User: What surface does this minibinder cover on its target, a DUF3293 domain-containing protein from an Actinomycetes bacterium?

Target sequence: MIDRQQLFAHYEAGIVAALDPALGDAQAAWSDPALFCVLRHEACAVLTAWNPGFEQLSDSVNQERNTRLRTRVVLSGLEYWESLNSAPDGTFIEPGYLVWGISQERACELAAAFAQFAIYWYDETGERSVIACDYAVE

Starting binder: MEREKRITLEFYLAKADKLREEGADESALENLLYEAYLAFKRIGVPEEEIEVLLKKVRERFKSQ

Folding the sequences together gives this model.
């Protein structure tokens, strides 16, 4: 059983950066998704397939899972940028994706398909929310 | 560019206010200024103008 209060506290502490691919690998290409949302006047979701259900998996397994998530995004015709989610104390770094043009509901469904408890949602004003996903079997 | 510059500046001014209200130290300010520098560089603001904008962010952090 998952304590929702602890779940939200864990996610709310997360530091998220996303890579604007127009600048390649330049250090300047990374920034807070909130800034990107305000600049584009567009909402986005940040999600990952890394460590489903807080279960620690090997990097190679997690990378394969992220590849499957990215493939789903590409096949849906959606624009994505690479993202990183990290702890404030630097104890973990989780690669993921910032997805443009997706509804909050669809982003939660996608994350739940990869056994994730929640997503980050940024609105067009740059406000970040943690949205709990229903990953229980129907 | 003027829109992007204004939005970026306002974004970092708000972060400076938050850091000041939380009692953050100079290390946190220096990290914020570096992030802002990269953000202004990303949208093409000339270096000399970036210095002026960063000064505004620093002043906001130290206000009150």
């Amino acid at each position: 059983m998952i304590d929702r209060q602890q779940l939200f506290a864990h996610y709310e502490a997360g530091i998220v950066a996303a890579l604007d691919p127009a600048l390649g690998d330049a250090q300047a290409a990374w920034s807070d998704p909130a800034l990107f949302c305000v600049l584009r006047h567009e909402a986005c979701a940040v999600l990952t397939a890394w460590n489903p259900g807080f279960e620690q998996l090997s990097d190679s397994v997690n990378q394969e899972r992220n590849t499957r998530l990215r493939t789903r995004v590409v096949l849906s015709g959606l624009e994505y940028w690479e993202s990183l989610n990290s702890a404030p104390d630097g104890t973990f770094i989780e690669p993921g994706y910032l997805v443009w043009g997706i509804s909050q509901e669809r982003a939660c469904e996608l994350a739940a398909a990869f056994a994730q408890f929640a997503i980050y949602w940024y609105d067009e004003t740059g406000e970040r929310s943690v949205i709990a996903c229903d990953y229980a079997v129907e | 560019m003027e829109r992007e510059k204004r939005i970026t500046l306002e974004f970092y001014l708000a972060k400076a206010d938050k850091l000041r209200e939380e009692g953050a130290d100079e290390s946190a300010l220096e990290n914020l200024l570096y992030e802002a520098y990269l953000a202004f560089k990303r949208i093409g603001v000339p270096e000399e103008e970036i210095e002026v904008l960063l000064k505004k962010v620093r002043e906001r952090f130290k206000s009150q």

Reply: It covers a short, largely hydrophobic target helix, including Ala34, Leu35, Phe36, Val38 and Leu39, and the preceding loop. From the binder's first helix, Arg3, Glu4, Ile7 and Phe11 meet the target helix, while Lys15 pairs with target Asp32. From its second, Leu38 and Arg42 reach the loop. All structures and binding effects here are computed, not measured.

User: What happens in the opening round, with I7Q/L38M?

Reply: Predicted binding is reduced. Binder Ile7 originally rests against target Val38 and Leu39, and binder Leu38 against target Gln27 and Ala28. The variant has no reliable placement, so its contacts are unknown. Polar glutamine may suit that hydrophobic patch poorly, though methionine could also contribute.

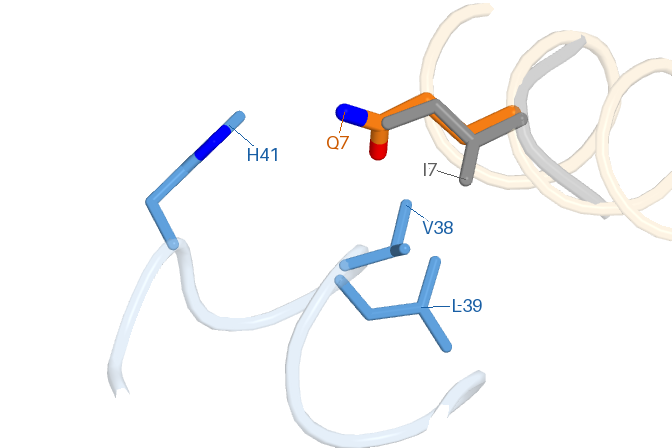
I7Q near target Val38, Leu39 and His41, with the old side chain gray, the new one orange and target residues blue. Throughout, dashed lines are the polar contacts of just the one model drawn; the discussion ignores those that don't recur across predictions.

User: What about F11W/A39L?

Reply: It scores far below the starting design. Binder Phe11 lies against target Asp32, Ala34 and Leu35, while binder Ala39 only grazes that leucine. Both replacements add bulk around the same target residue, so crowding is plausible, but the variant's position is too uncertain to tell.

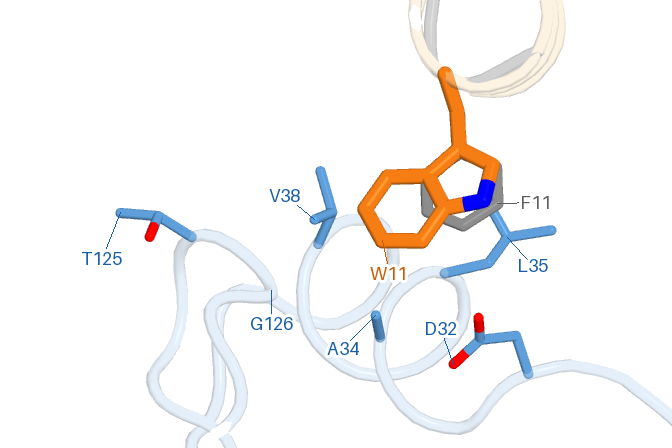
F11W, overlaid on the earlier pose, near target Asp32, Ala34, Leu35 and Val38.

User: And F11Y/Y34T?

Reply: Predicted binding is greatly reduced, with no dependable docking. Tyrosine adds a hydroxyl to the binder ring that sits on target Ala34 and Leu35, while threonine removes the binder ring that brushes target Gln27. Burying an unpaired hydroxyl can be costly, but either edit may be responsible.

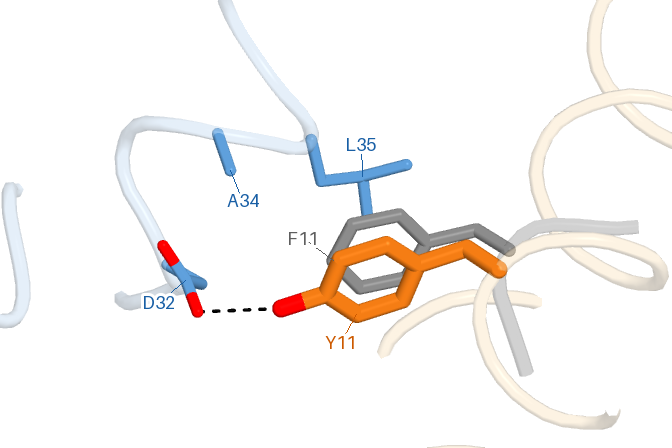
F11Y beside target Asp32, Ala34 and Leu35.

User: How does E4A/R42K fare?

Reply: It scores far below the start and finds no settled position. Binder Glu4 normally leans on target Leu39. Binder Arg42 lies against target Leu23 and Phe36 and hydrogen-bonds to the Ala28 backbone. Lysine keeps the charge without arginine's broad, flat tip, and alanine is short, so both may sacrifice contact.

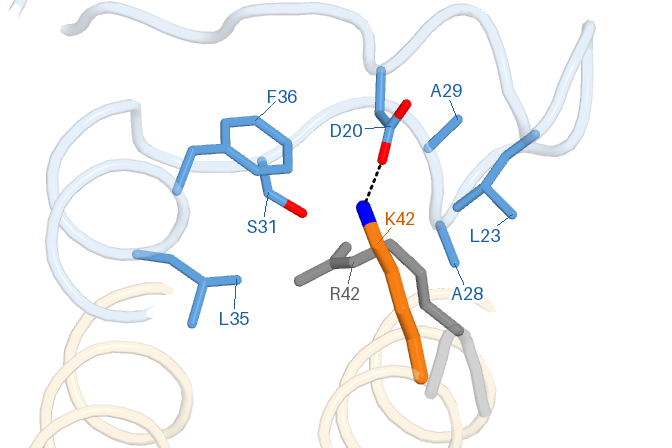
R42K among target Asp20, Leu23, Ala28 and Phe36.

User: What does I7W/F11V do?

Reply: It sharply reduces predicted binding. The binder gains bulk where Ile7 meets target Val38 and Leu39, and loses the ring covering Ala34 and Leu35. No trustworthy arrangement emerges, which suggests that hydrophobic character alone is insufficient and shape matters too.

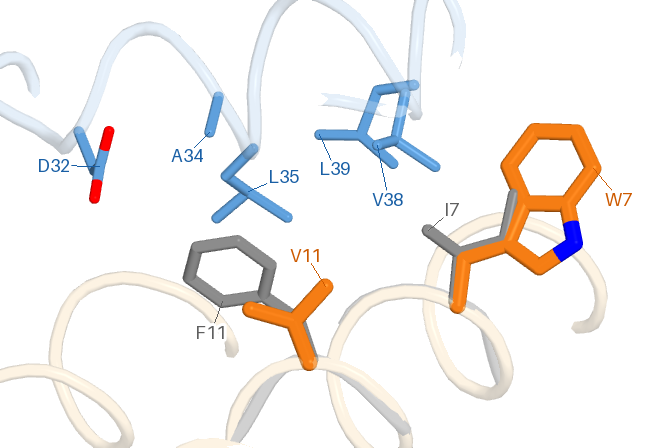
I7W/F11V, overlaid on the earlier pose, near target Ala34, Leu35, Val38 and Leu39.

User: Suppose the edits are A39Y/R42T.

Reply: The variant scores far below the start, and its placement is uncertain. A large ring replaces binder Ala39 beside target Leu35, while threonine is probably too short to reach target Leu23 and Phe36 as binder Arg42 does.

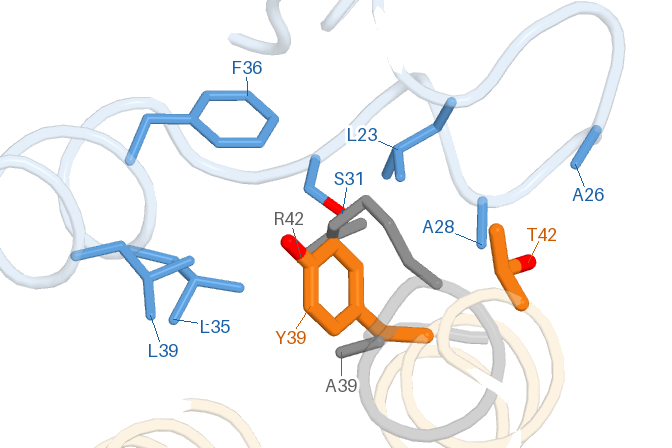
A39Y/R42T near target Leu23, Ala28, Leu35 and Phe36.

User: And R42Y/I43V?

Reply: Predicted binding is improved, and this becomes the working design. Binder Tyr42 gives up arginine's bond to the target Ala28 backbone but keeps Leu23 and Phe36, reaches Leu39, and both touches and hydrogen-bonds to Asp20. Binder Val43 meets target Leu39, where isoleucine had no consistent contact, although binder Leu38 leaves target Gln27. Tyrosine seems suited to a hydrophobic hollow with an acidic edge, but the credit belongs to the pair.

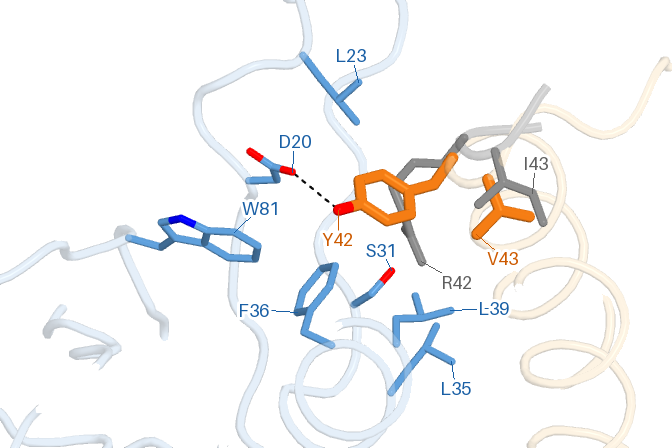
R42Y/I43V among target Asp20, Leu23, Phe36 and Leu39.

User: What follows from Y42M/V43P?

Reply: Predicted binding is heavily reduced against the working design, and docking is unreliable. Methionine lacks the hydroxyl that binder Tyr42 offers target Asp20. Proline replaces the binder valine touching target Leu39 and may also distort the helix, since it has no backbone hydrogen to donate.

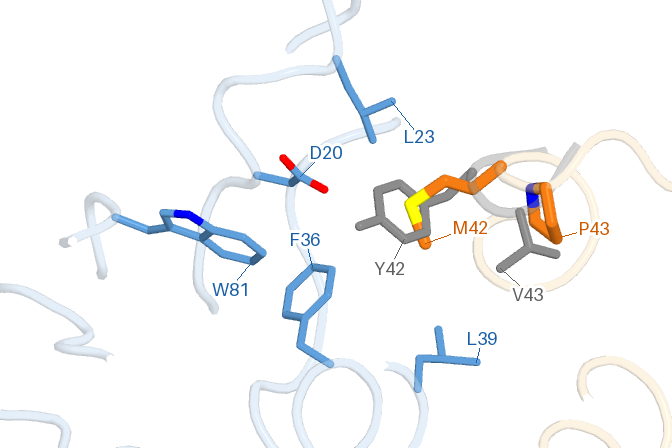
Y42M/V43P near target Asp20, Leu23, Phe36 and Leu39.

User: How about T8W/L38M?

Reply: That scores far below the working design, without a credible bound arrangement. Binder Thr8 only skims target Leu35 and Leu39, and binder Leu38 now rests on target Ala29. Tryptophan may not fit the gap, though L38M also appears in an earlier losing pair.

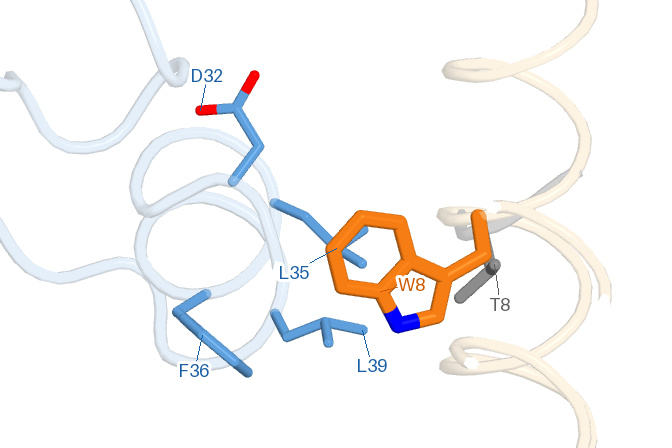
T8W, overlaid on the earlier pose, near target Asp32, Leu35, Phe36 and Leu39.

User: What is the result of E4Y/Y12I?

Reply: Predicted binding is greatly reduced. Beforehand, binder Glu4 contacts target Leu39 and binder Tyr12 lightly touches target Leu35. Afterward, the binder cannot be placed reliably. Those modest contacts do not explain so large a drop.

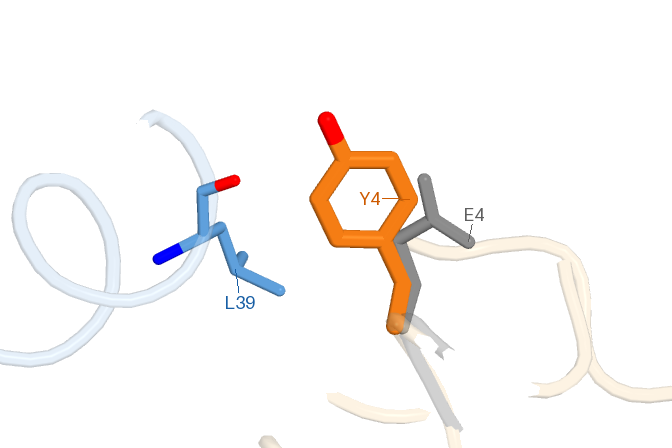
E4Y, overlaid on the earlier pose, beside target Leu39.

User: And E4D/K41R?

Reply: This scores above the working design and replaces it. Binder Asp4 leans on target Leu39 just as glutamate did. Binder Arg41 has no lasting target contact, where lysine grazed Gln27. Both edits preserve charge, and the contacts leave the gain unexplained.

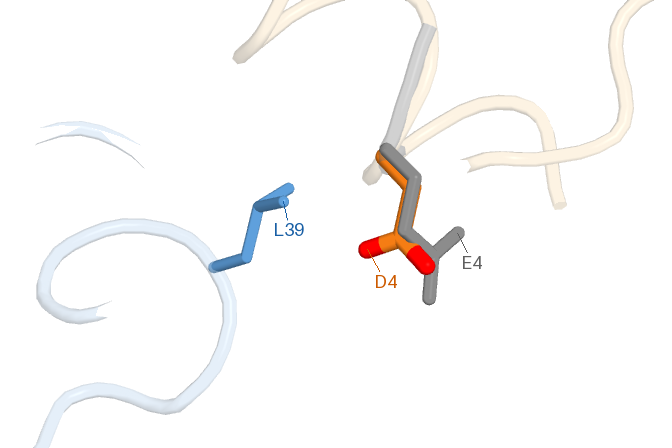
E4D beside target Leu39.

User: What comes of I7V/F11W?

Reply: Predicted binding is steeply reduced, with no clear docking position. Valine trims the binder side chain covering target Val38 and Leu39, while tryptophan enlarges the one against Asp32, Ala34 and Leu35. Either could spoil the fit along this helix.

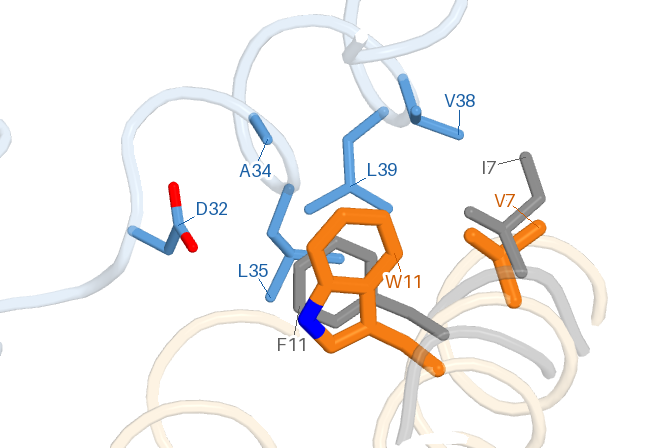
I7V/F11W near target Asp32, Ala34, Leu35, Val38 and Leu39.

User: How does F11W/A39N compare?

Reply: It scores far below the working design. Binder Trp11 touches the same target residues as phenylalanine, and binder Asn39 goes beyond alanine's glancing contact, resting on target Leu35 and hydrogen-bonding to Ser31. However, binder Tyr42 loses target Leu39. The larger ring may shift the binder, and a new hydrogen bond is no guarantee of a predicted gain.

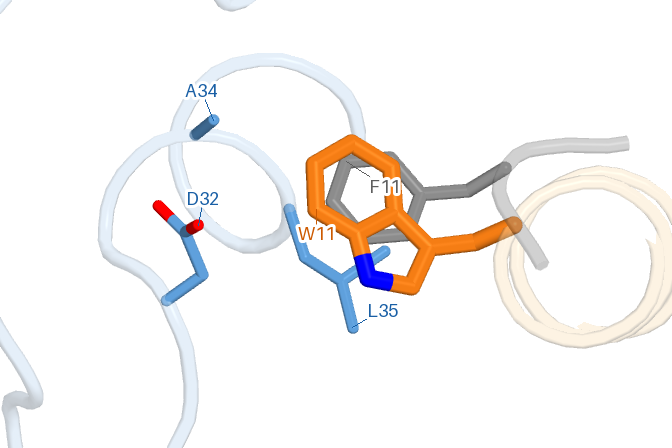
F11W against target Asp32, Ala34 and Leu35.

User: What about K15R/Y42K?

Reply: Predicted binding is greatly reduced, and the placement is doubtful. Arginine could in principle keep binder Lys15's salt bridge to target Asp32. Lysine at binder position 42 might pair with target Asp20, but it lacks the ring lying against Leu23, Phe36 and Leu39, which seems the likelier cost.

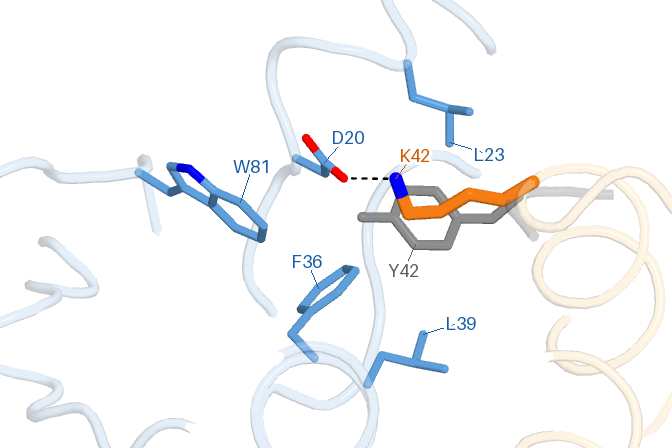
Y42K among target Asp20, Leu23, Phe36 and Leu39.

User: And T8V/F11W?

Reply: The pair scores below the working design. Binder Val8 meets target Leu39 more fully than threonine does, but binder Trp11 loses target Asp32. Elsewhere, binder Arg3 moves its hydrogen bond from the target Leu39 backbone to His41, and binder Tyr12 settles on target Leu35. Binder Tyr42 loses both target Leu23 and its bond to Asp20, suggesting that edits on one helix unseat the other.

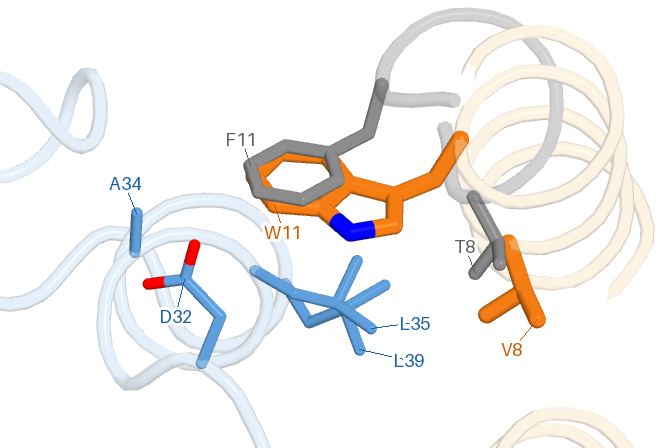
T8V/F11W near target Asp32, Ala34, Leu35 and Leu39.

User: What does T8V/A39N give?

Reply: Predicted binding is improved, making this the working design. Binder Asn39 hydrogen-bonds to target Ser31 and rests on Leu35, which alanine only grazed. Binder Val8 skims target Leu35 and Leu39 as threonine did, and binder Arg3 gains a bond to the target Val38 backbone. A small amide appears to suit the spot beside the serine. Each edit loses when paired with F11W, which points to tryptophan as the liability in those rounds.

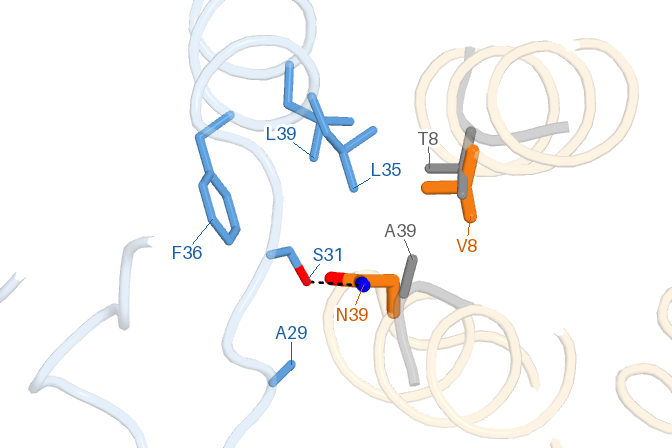
T8V/A39N near target Ser31, Leu35, Phe36 and Leu39.

User: How does F11E/E35A turn out?

Reply: It scores far below the working design and has no dependable placement. Glutamate replaces binder Phe11 with a negative charge beside target Asp32, probably adding repulsion while giving up hydrophobic cover. Binder Glu35 only brushes target Trp30, Ser31 and Asp32, though its loss could contribute.

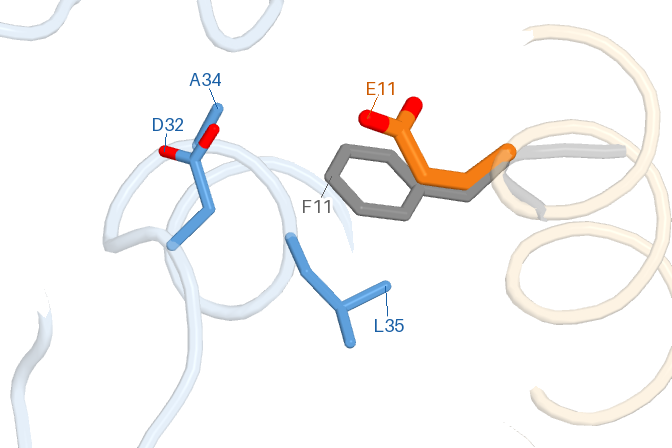
F11E, overlaid on the earlier pose, near target Asp32, Ala34 and Leu35.

User: And E21K/N31A?

Reply: Predicted binding is essentially unchanged, so the working design stays. Neither binder position makes a consistent target contact before or after, which probably explains why even a charge reversal is tolerated.

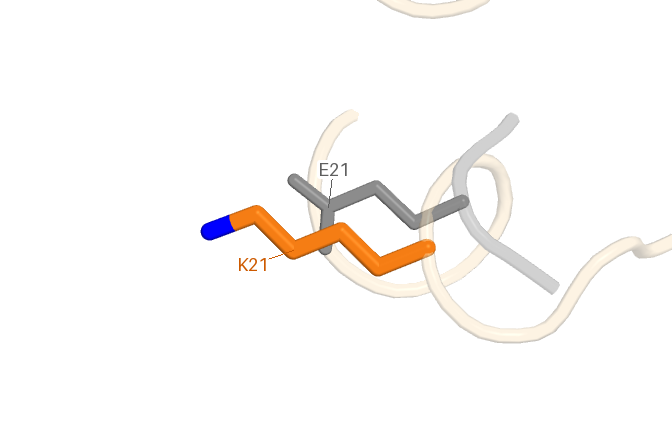
E21K, with no target residue close enough to be drawn.

User: What happens with F11Y/K15L?

Reply: Predicted binding is reduced. Binder Tyr11 keeps target Leu35 but loses phenylalanine's contacts with Asp32 and Ala34. Binder Leu15 cannot form lysine's salt bridge and has no regular target contact. Both lose hold of target Asp32, so their effects cannot be separated.

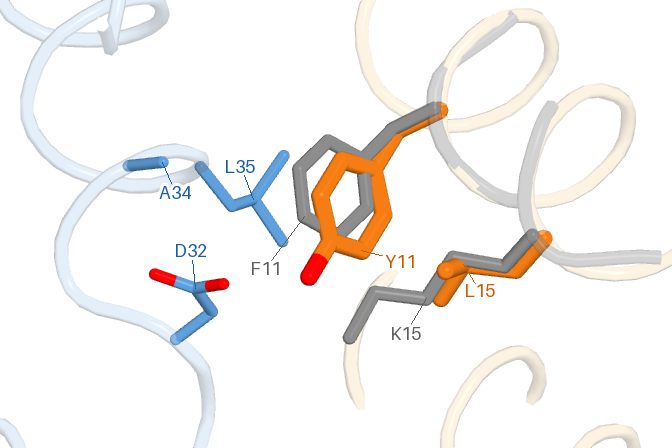
F11Y/K15L near target Asp32, Ala34 and Leu35.

User: Which design is best overall?

Reply: The one carrying E4D/T8V/A39N/K41R/R42Y/I43V. It scores far above the start, and its modelled interface is well defined.

Final binder: MERDKRIVLEFYLAKADKLREEGADESALENLLYEAYLNFRYVGVPEEEIEVLLKKVRERFKSQ

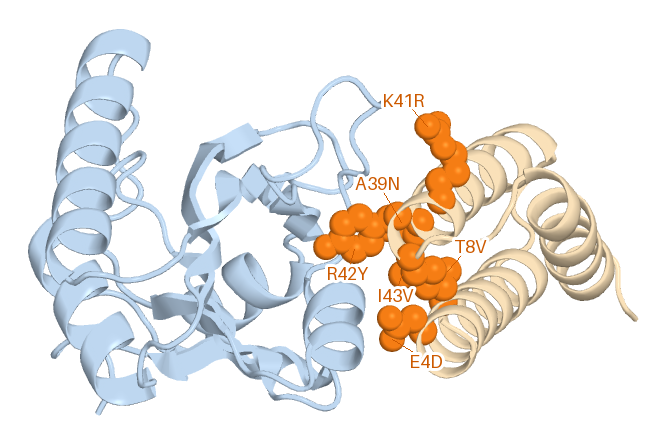
The final complex, with the target pale blue, the binder pale orange and side chains that differ from the start as orange spheres.

User: So what does this target want from a binder?

Reply: The predictions favor closely fitted hydrophobic side chains on the target helix, bordered by polar partners. On the binder's first helix, that means Ile7 against target Val38 and Leu39, and Phe11 against Asp32, Ala34 and Leu35. Binder Lys15 supplies a positive charge for target Asp32, Arg3 bonds to the backbone of target Val38 and Leu39, and Asp4 leans on that leucine.

On the second helix, they favor Tyr42, with its ring against target Leu23, Phe36 and Leu39 and its hydroxyl available to Asp20. Binder Asn39 offers a small amide to target Ser31, and binder Val43 adds compact cover for target Leu39. Along the loop, binder Tyr34 hydrogen-bonds to target Gln27 and binder Leu38 rests on target Ala29.

The predictions disfavor replacing binder Phe11 or Ile7, putting bulky side chains at binder positions 8 or 39, and giving up the ring at 42. Since every edit comes in a pair, these preferences are inferences, best supported for keeping phenylalanine at 11.